Mutations in a minibinder against a DUF1398 domain-containing protein

The target is a DUF1398 domain-containing protein from Chloroflexota.

Target sequence: MFTLAQMNELHDRLGNAETLQIYLQALNAIGVDTFSSFITDGHSEFLGKDGQKVVSPPAHEILTVATTSNREKFMEHLDRHLQGKTNYLEMSKGLAESGIAKWTFDTNRMMVTYYDKADNEMLAEEVK

Starting binder sequence: SRPFEELSPELQRLLNELAEALRERGWANPDRIVAMILNGAGEDDERFENMLRSLIRQVRAGTSPRSLFYYVHFALYH

Co-folded model of the target and the binder:
Amino acid sequence: MFTLAQMNELHDRLGNAETLQIYLQALNAIGVDTFSSFITDGHSEFLGKDGQKVVSPPAHEILTVATTSNREKFMEHLDRHLQGKTNYLEMSKGLAESGIAKWTFDTNRMMVTYYDKADNEMLAEEVK
Amino acid sequence: SRPFEELSPELQRLLNELAEALRERGWANPDRIVAMILNGAGEDDERFENMLRSLIRQVRAGTSPRSLFYYVHFALYH
């Protein structure tokens, strides 16, 4: 069973020179199976085996996520961000407009998956 | 966030080293990426220095662009 204090400690280690892979492995070791970042306001939800859930605070103002998803538009916004052409909020606005509701890390599979509001998979990839 | 010129010499050095590491690996827009990272930085210089050292190591080890940006988002914004 994991606690908010443990989550804060692991997050602090990530910001102090650990890698994403180490972070995900550490989350798995304390019983976190998935965590999701929600496009609407940037908060995260960490889910464990026994239905335990920890929620982090919002990271940005509320964005309206489109009810109709557009994979091509989503991929374009994601690509522009990876090229450094947009900051985090600008990317989040583009993803919201493209119908992306959340992105979820699976700590057992080391995978990230992007979902629309209807929980359709828009992209799934390995965390390397 | 603070302009580059107002940063400590060590932060300036680390940001320049990160840009160089990105260039060495053939990333498309190293200076834009470094600027984006600086724009998201908080006021804790020691934490930011540690993050930059981690980023440099990850880039030089060949970490994919997507994995690096996931790291950046959780280190800077969450």

All structures and changes in binding described here are predictions, not measurements.

1. Q: In helix 2 of the starting binder, our first reference, M36 only grazes target H81 and T86. Would M36N help or hurt the interaction?

A: It is predicted to help greatly, and the variant becomes the reference. N36 hydrogen-bonds to the backbone of target G84 and T86 and rests against N87, while binder R32 gains backbone bonds to the same loop. A short amide probably suits these exposed polar groups better than methionine does.

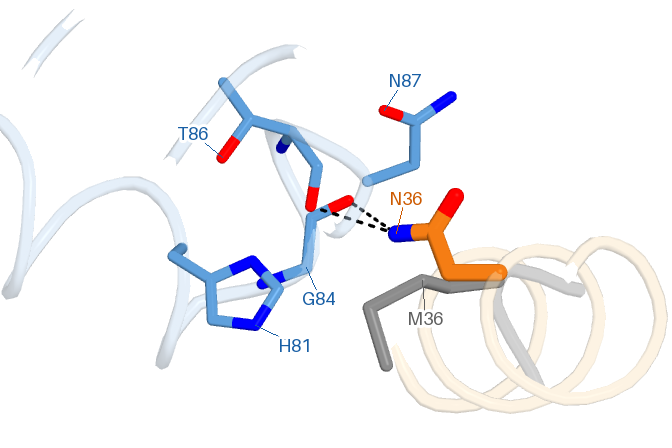
M36N beside target H81, G84, T86 and N87, with the old side chain gray, the new one orange and target residues blue. In every panel, a dashed line is a polar contact in that particular model; the text counts only contacts that most of the models share.

2. Q: Binder Q58, in helix 3, bonds to the backbone of target E18 and touches T19. The binder's terminal H78 contacts target F35 and bonds to S37, S44 and Y88. How would a binder carrying Q58R+H78Q fare?

A: Likely on par with the reference, which stays. R58 preserves the backbone bond, and Q78 still bonds to target S37 and S44, though it loses F35 and Y88. The retained polar contacts may be enough.

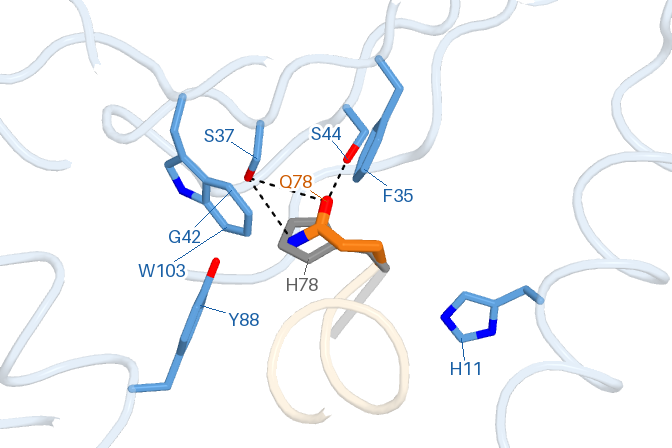
H78Q with target F35, S37, S44 and Y88.

3. Q: Binder R66, in helix 4, lies against target L78 and L82 and forms a salt bridge with E125. Binder H78 bonds to target S37, S44 and Y88. Is binding better after R66Y+H78I, or not?

A: Not. It is predicted to be far worse, and both mutations are dropped. The complex cannot be modelled reliably, so the new contacts are unknown. Tyrosine lacks arginine's charge and isoleucine's side chain cannot hydrogen-bond, so either could be responsible.

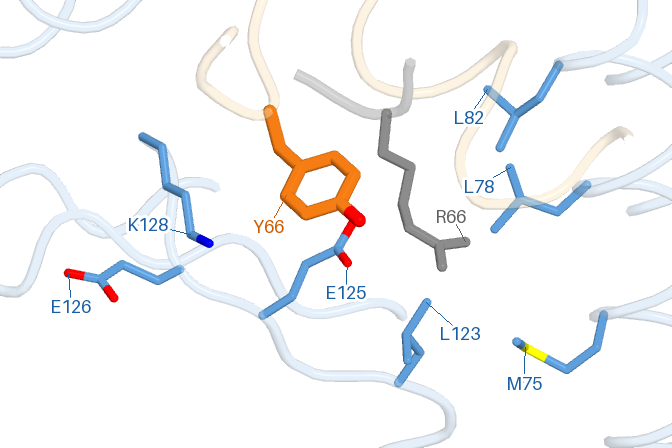
R66Y laid onto the reference pose, near target L78, L82 and E125.

4. Q: Binder S67, in helix 4, scarcely reaches target K128. What is the call on S67Q: keep, cut or indifferent?

A: Keep; predicted binding improves, making this the reference. Q67 bonds to the backbone of target E126 and K128 and lies along V127 and K128. The longer side chain seems to bridge the gap to the end of the target chain.

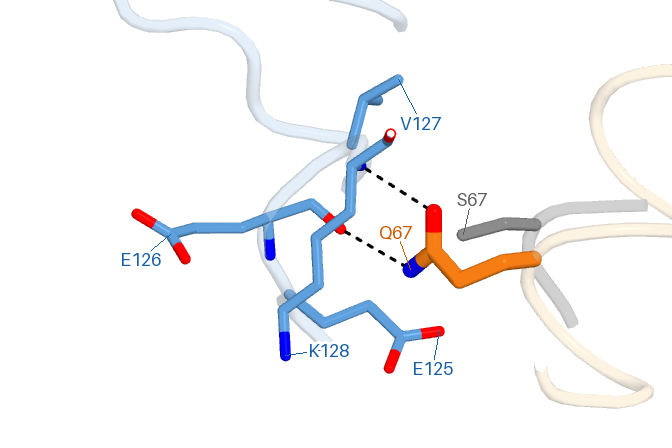
S67Q with target E126, V127 and K128.

5. Q: Binder loop residue N29 bonds to the backbone of target Q83. Binder R32, in helix 2, contacts target G84 and bonds to the backbone of K85. Is complex formation favoured or disfavoured by N29D+R32I?

A: Strongly disfavoured in the prediction, so the reference stands. Both new residues merely brush the target loop, and binder N36 loses its bond to target T86. Neither new side chain can donate a hydrogen bond, a plausible cause, though their effects cannot be separated.

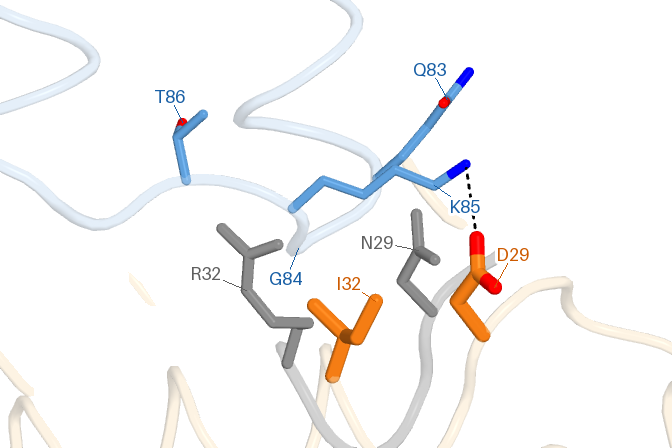
N29D+R32I with target Q83, G84, K85 and T86.

6. Q: Binder R66 pairs with target E125 and touches L78 and L82, while binder Y77, later in helix 4, leans on target Y88. Does R66V+Y77K damage binding?

A: It does; predicted binding suffers badly, and the pair is discarded. No dependable bound structure emerges. Losing the salt bridge, the aromatic contact or both could explain the result.

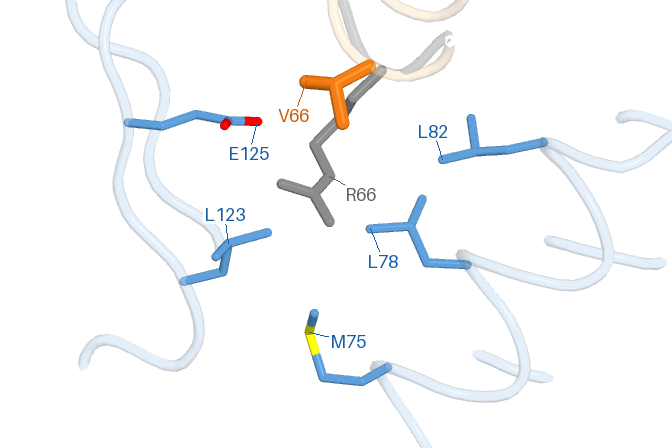
R66V laid onto the reference pose, near target L78, L82 and E125.

7. Q: Binder N50, in helix 3, hydrogen-bonds to target N16, and binder Q67 holds the backbone of target E126 and K128. Would N50S+Q67V help or hurt?

A: It is expected to hurt, so the reference is unchanged. S50 still touches target N16, and V67 touches target V127, but the hydrogen bonds at both positions vanish. This suggests that contact alone is a poor substitute at one or both sites.

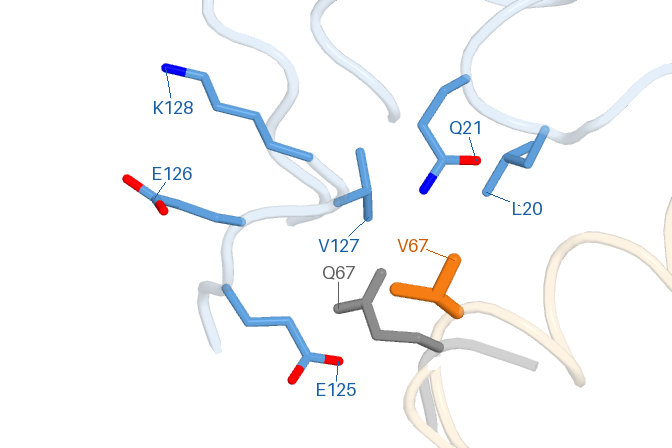
Q67V with target E126, V127 and K128.

8. Q: Binder R57, in helix 3, bonds to the backbone of target A17. Were the binder to carry R57V, how would it fare?

A: Likely level with the reference, and it is not adopted. V57 makes no lasting target contact, while binder S54 gains a bond to the backbone of target E18. The arginine's bond appears dispensable or easily offset.

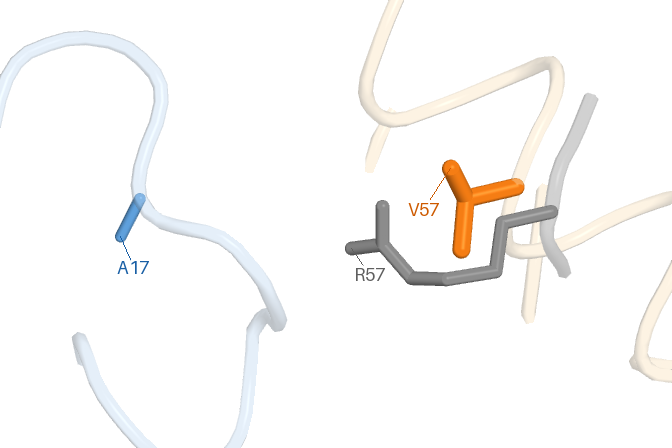
R57V with target A17.

9. Q: Binder H73, in helix 4, bonds to target H81 and sits among Y88, M91 and W103. Is binding better after H73W?

A: Not better; predicted binding is about unchanged, and H73 stays. W73 bonds to target Y88 instead and contacts F35, S37, W103 and F105, but binder Y71 and H78 lose hydrogen bonds. The gains from the larger ring may be cancelled by those losses.

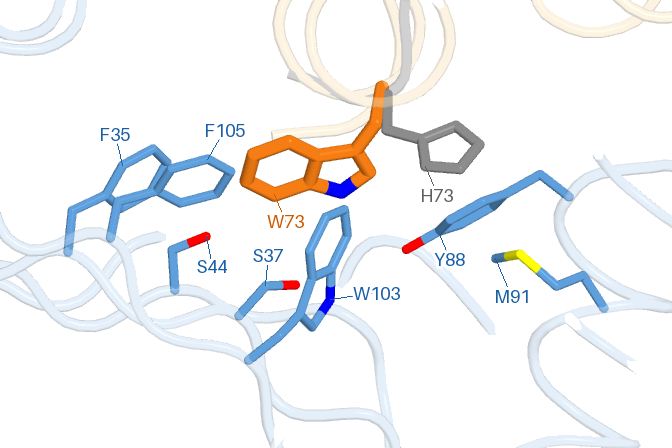
H73W with target F35, S37, Y88, W103 and F105.

10. Q: Binder N29 reaches from its loop to bond with the backbone of target Q83. For N29Q, is the call keep, cut or indifferent?

A: Cut; computed binding worsens sharply. Q29 touches target Q83 without the hydrogen bond, and binder R57 and Y71 lose backbone bonds elsewhere. Glutamine offers the same amide one carbon farther out, so precise geometry probably matters in this loop.

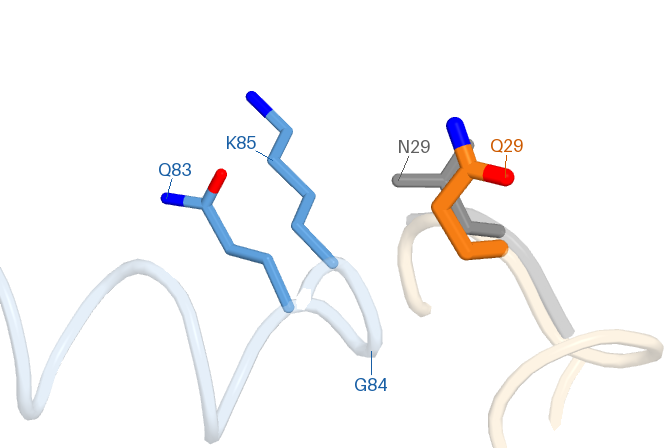
N29Q with target Q83, G84 and K85.

11. Q: Binder H73 combines a bond to target H81 with contacts to Y88, M91 and W103. Does H73M favour or disfavour complex formation?

A: Neither, by prediction, so the reference remains. M73 gives up the hydrogen bond but still meets target Y88 and W103, and binder F69 gains nearby contacts. Together with H73W, this suggests that filling the space matters more than bonding to target H81.

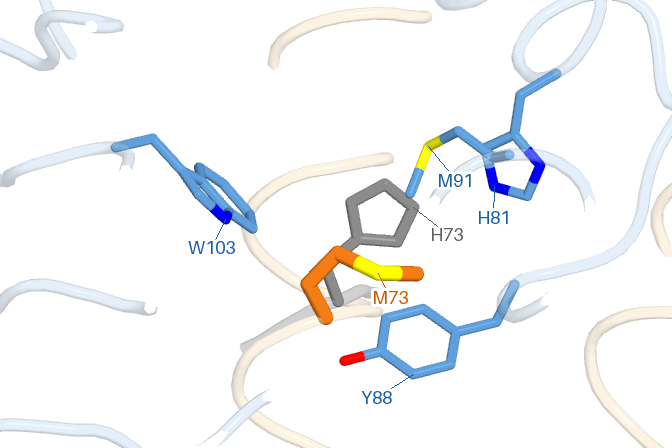
H73M with target H81, Y88, M91 and W103.

12. Q: Binder loop residue A28 nestles against target Q83, whose backbone bonds to binder N29. Does A28T+N29T damage binding?

A: It does; modelled binding falls steeply, and neither mutation is kept. T29 retains the backbone bond, but T28 loses steady contact, and distant binder H78 loses its bonds to target S37 and S44. The bond at position 29 is apparently insufficient by itself. Branched side chains may reshape the loop, though neither can be singled out.

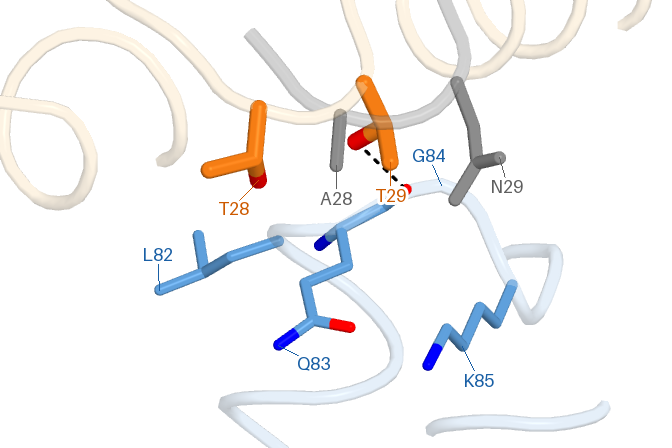
A28T+N29T with target L82, Q83, G84 and K85.

13. Q: In helix 4, binder F69 rests on target H81 and L82, and binder Y77 on target Y88. Would F69L+Y77F help or hurt?

A: It is predicted to hurt greatly, and the reference holds. L69 and F77 touch the same target residues as their predecessors, so the contacts do not explain the drop. The ring at 69 or the hydroxyl at 77 may matter.

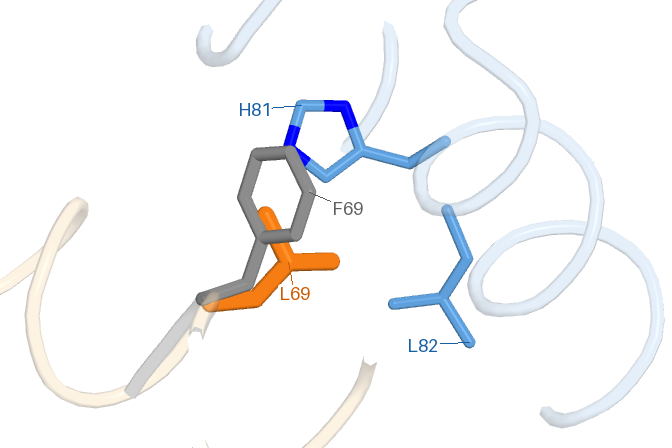
F69L with target H81 and L82.

14. Q: Binder N36 bonds to the backbone of target G84 and T86, and binder R66 forms the salt bridge with target E125. How would a binder with N36H+R66L fare?

A: Likely far worse than the reference, so it is set aside. Its placement on the target is too uncertain to read contacts from. Every variant replacing R66 has behaved this way, which points to that arginine, but each also carries another mutation.

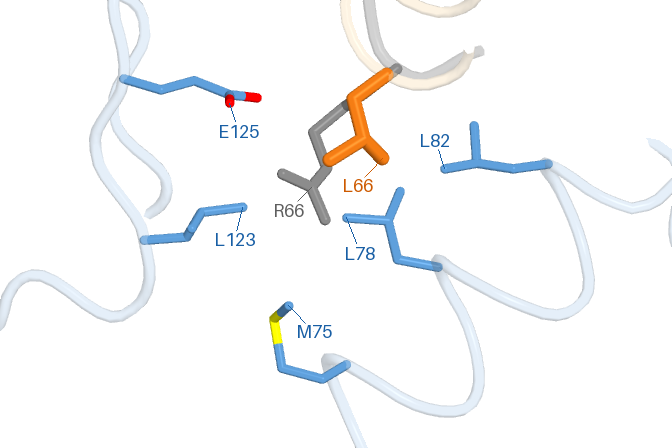
R66L laid onto the reference pose, near target L78, L82 and E125.

15. Q: Binder N39, in helix 2, only skims target N87. Binder F74, in helix 4, contacts target L14, L20, Y23 and F35, and its backbone bonds to target H11. Is binding better after N39E+F74V, or not?

A: Better, yes, as predicted, and this becomes the reference. E39 hydrogen-bonds to target N87. V74 keeps the earlier contacts and adds target W103 and F105, perhaps because a smaller side chain lets the helix settle closer. Either mutation or both could supply the gain.

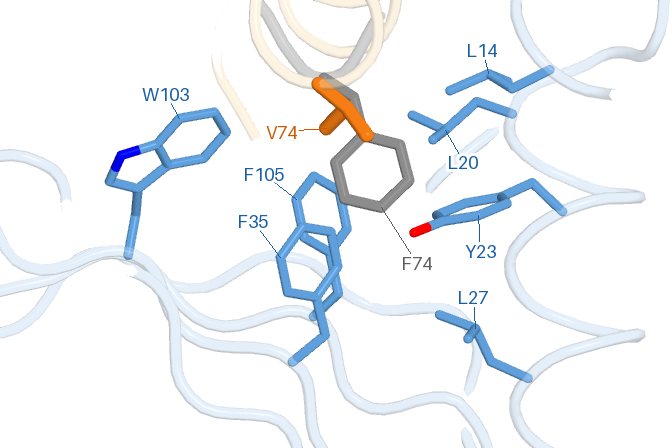
F74V with target L14, L20, Y23, F35, W103 and F105.

16. Q: Binder R47, in helix 3, bonds to target H11 and forms a salt bridge with D12. Binder Y70, in helix 4, contacts target F105, V112 and Y114 and bonds to E125. For R47Y+Y70R, is it keep, cut or indifferent?

A: Indifferent; predicted binding is flat, and the reference stays. Y47 touches target H11 and D12 without the polar bonds, R70 forms a salt bridge with target E125, and binder Q67 loses its backbone bonds. The new charge pair may balance these losses.

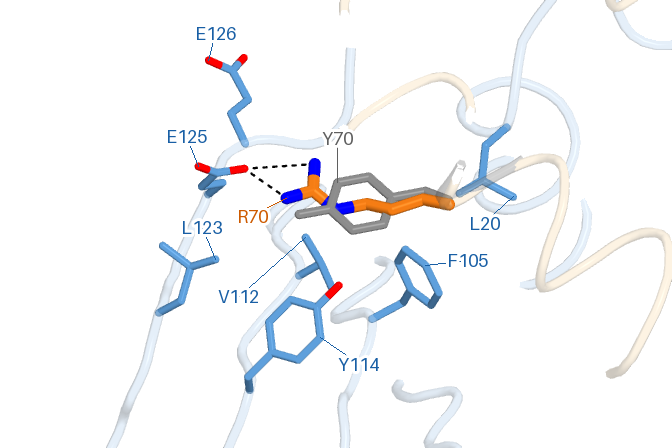
Y70R with target F105, V112, Y114 and E125.

The best design overall carries M36N+N39E+S67Q+F74V. It is predicted to bind far better than the start, with a confidently modelled interface.

Final binder sequence: SRPFEELSPELQRLLNELAEALRERGWANPDRIVANILEGAGEDDERFENMLRSLIRQVRAGTSPRQLFYYVHVALYH

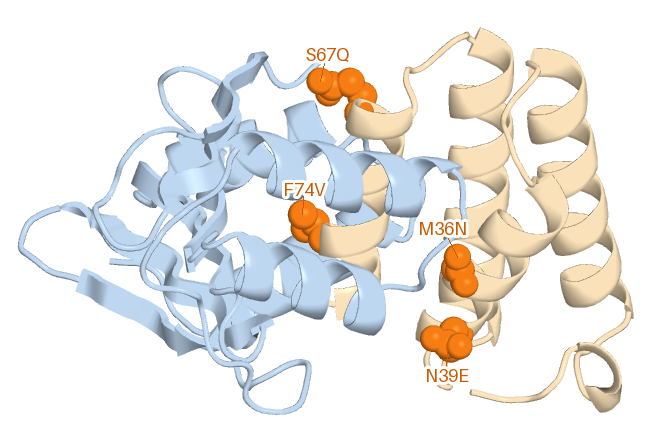
The final complex, with the target pale blue, the binder pale orange and side chains that differ from the start as orange spheres.

The predictions favour a binder that sets helix 4 against the target's hydrophobic and aromatic surface around L20, F35, Y88, W103 and F105. Valine suits binder position 74, at least alongside E39, and position 73 accepts histidine, tryptophan or methionine. Binder R66, which pairs with target E125, is best retained, as are F69 and Y77, although the evidence for all three comes from paired mutations.

Around that core, the predictions favour polar side chains of a length that reaches the target backbone: binder N29, R32 and N36 along the target loop from Q83 to T86, and binder Q67 at the end of the target chain. Binder position 57 tolerates valine, and the pairs Q58R+H78Q and R47Y+Y70R make little predicted difference. The changes to avoid are lengthening N29, introducing branched side chains at 28 and 29 together, and stripping hydrogen-bond donors from the positions that hold that target loop and chain end.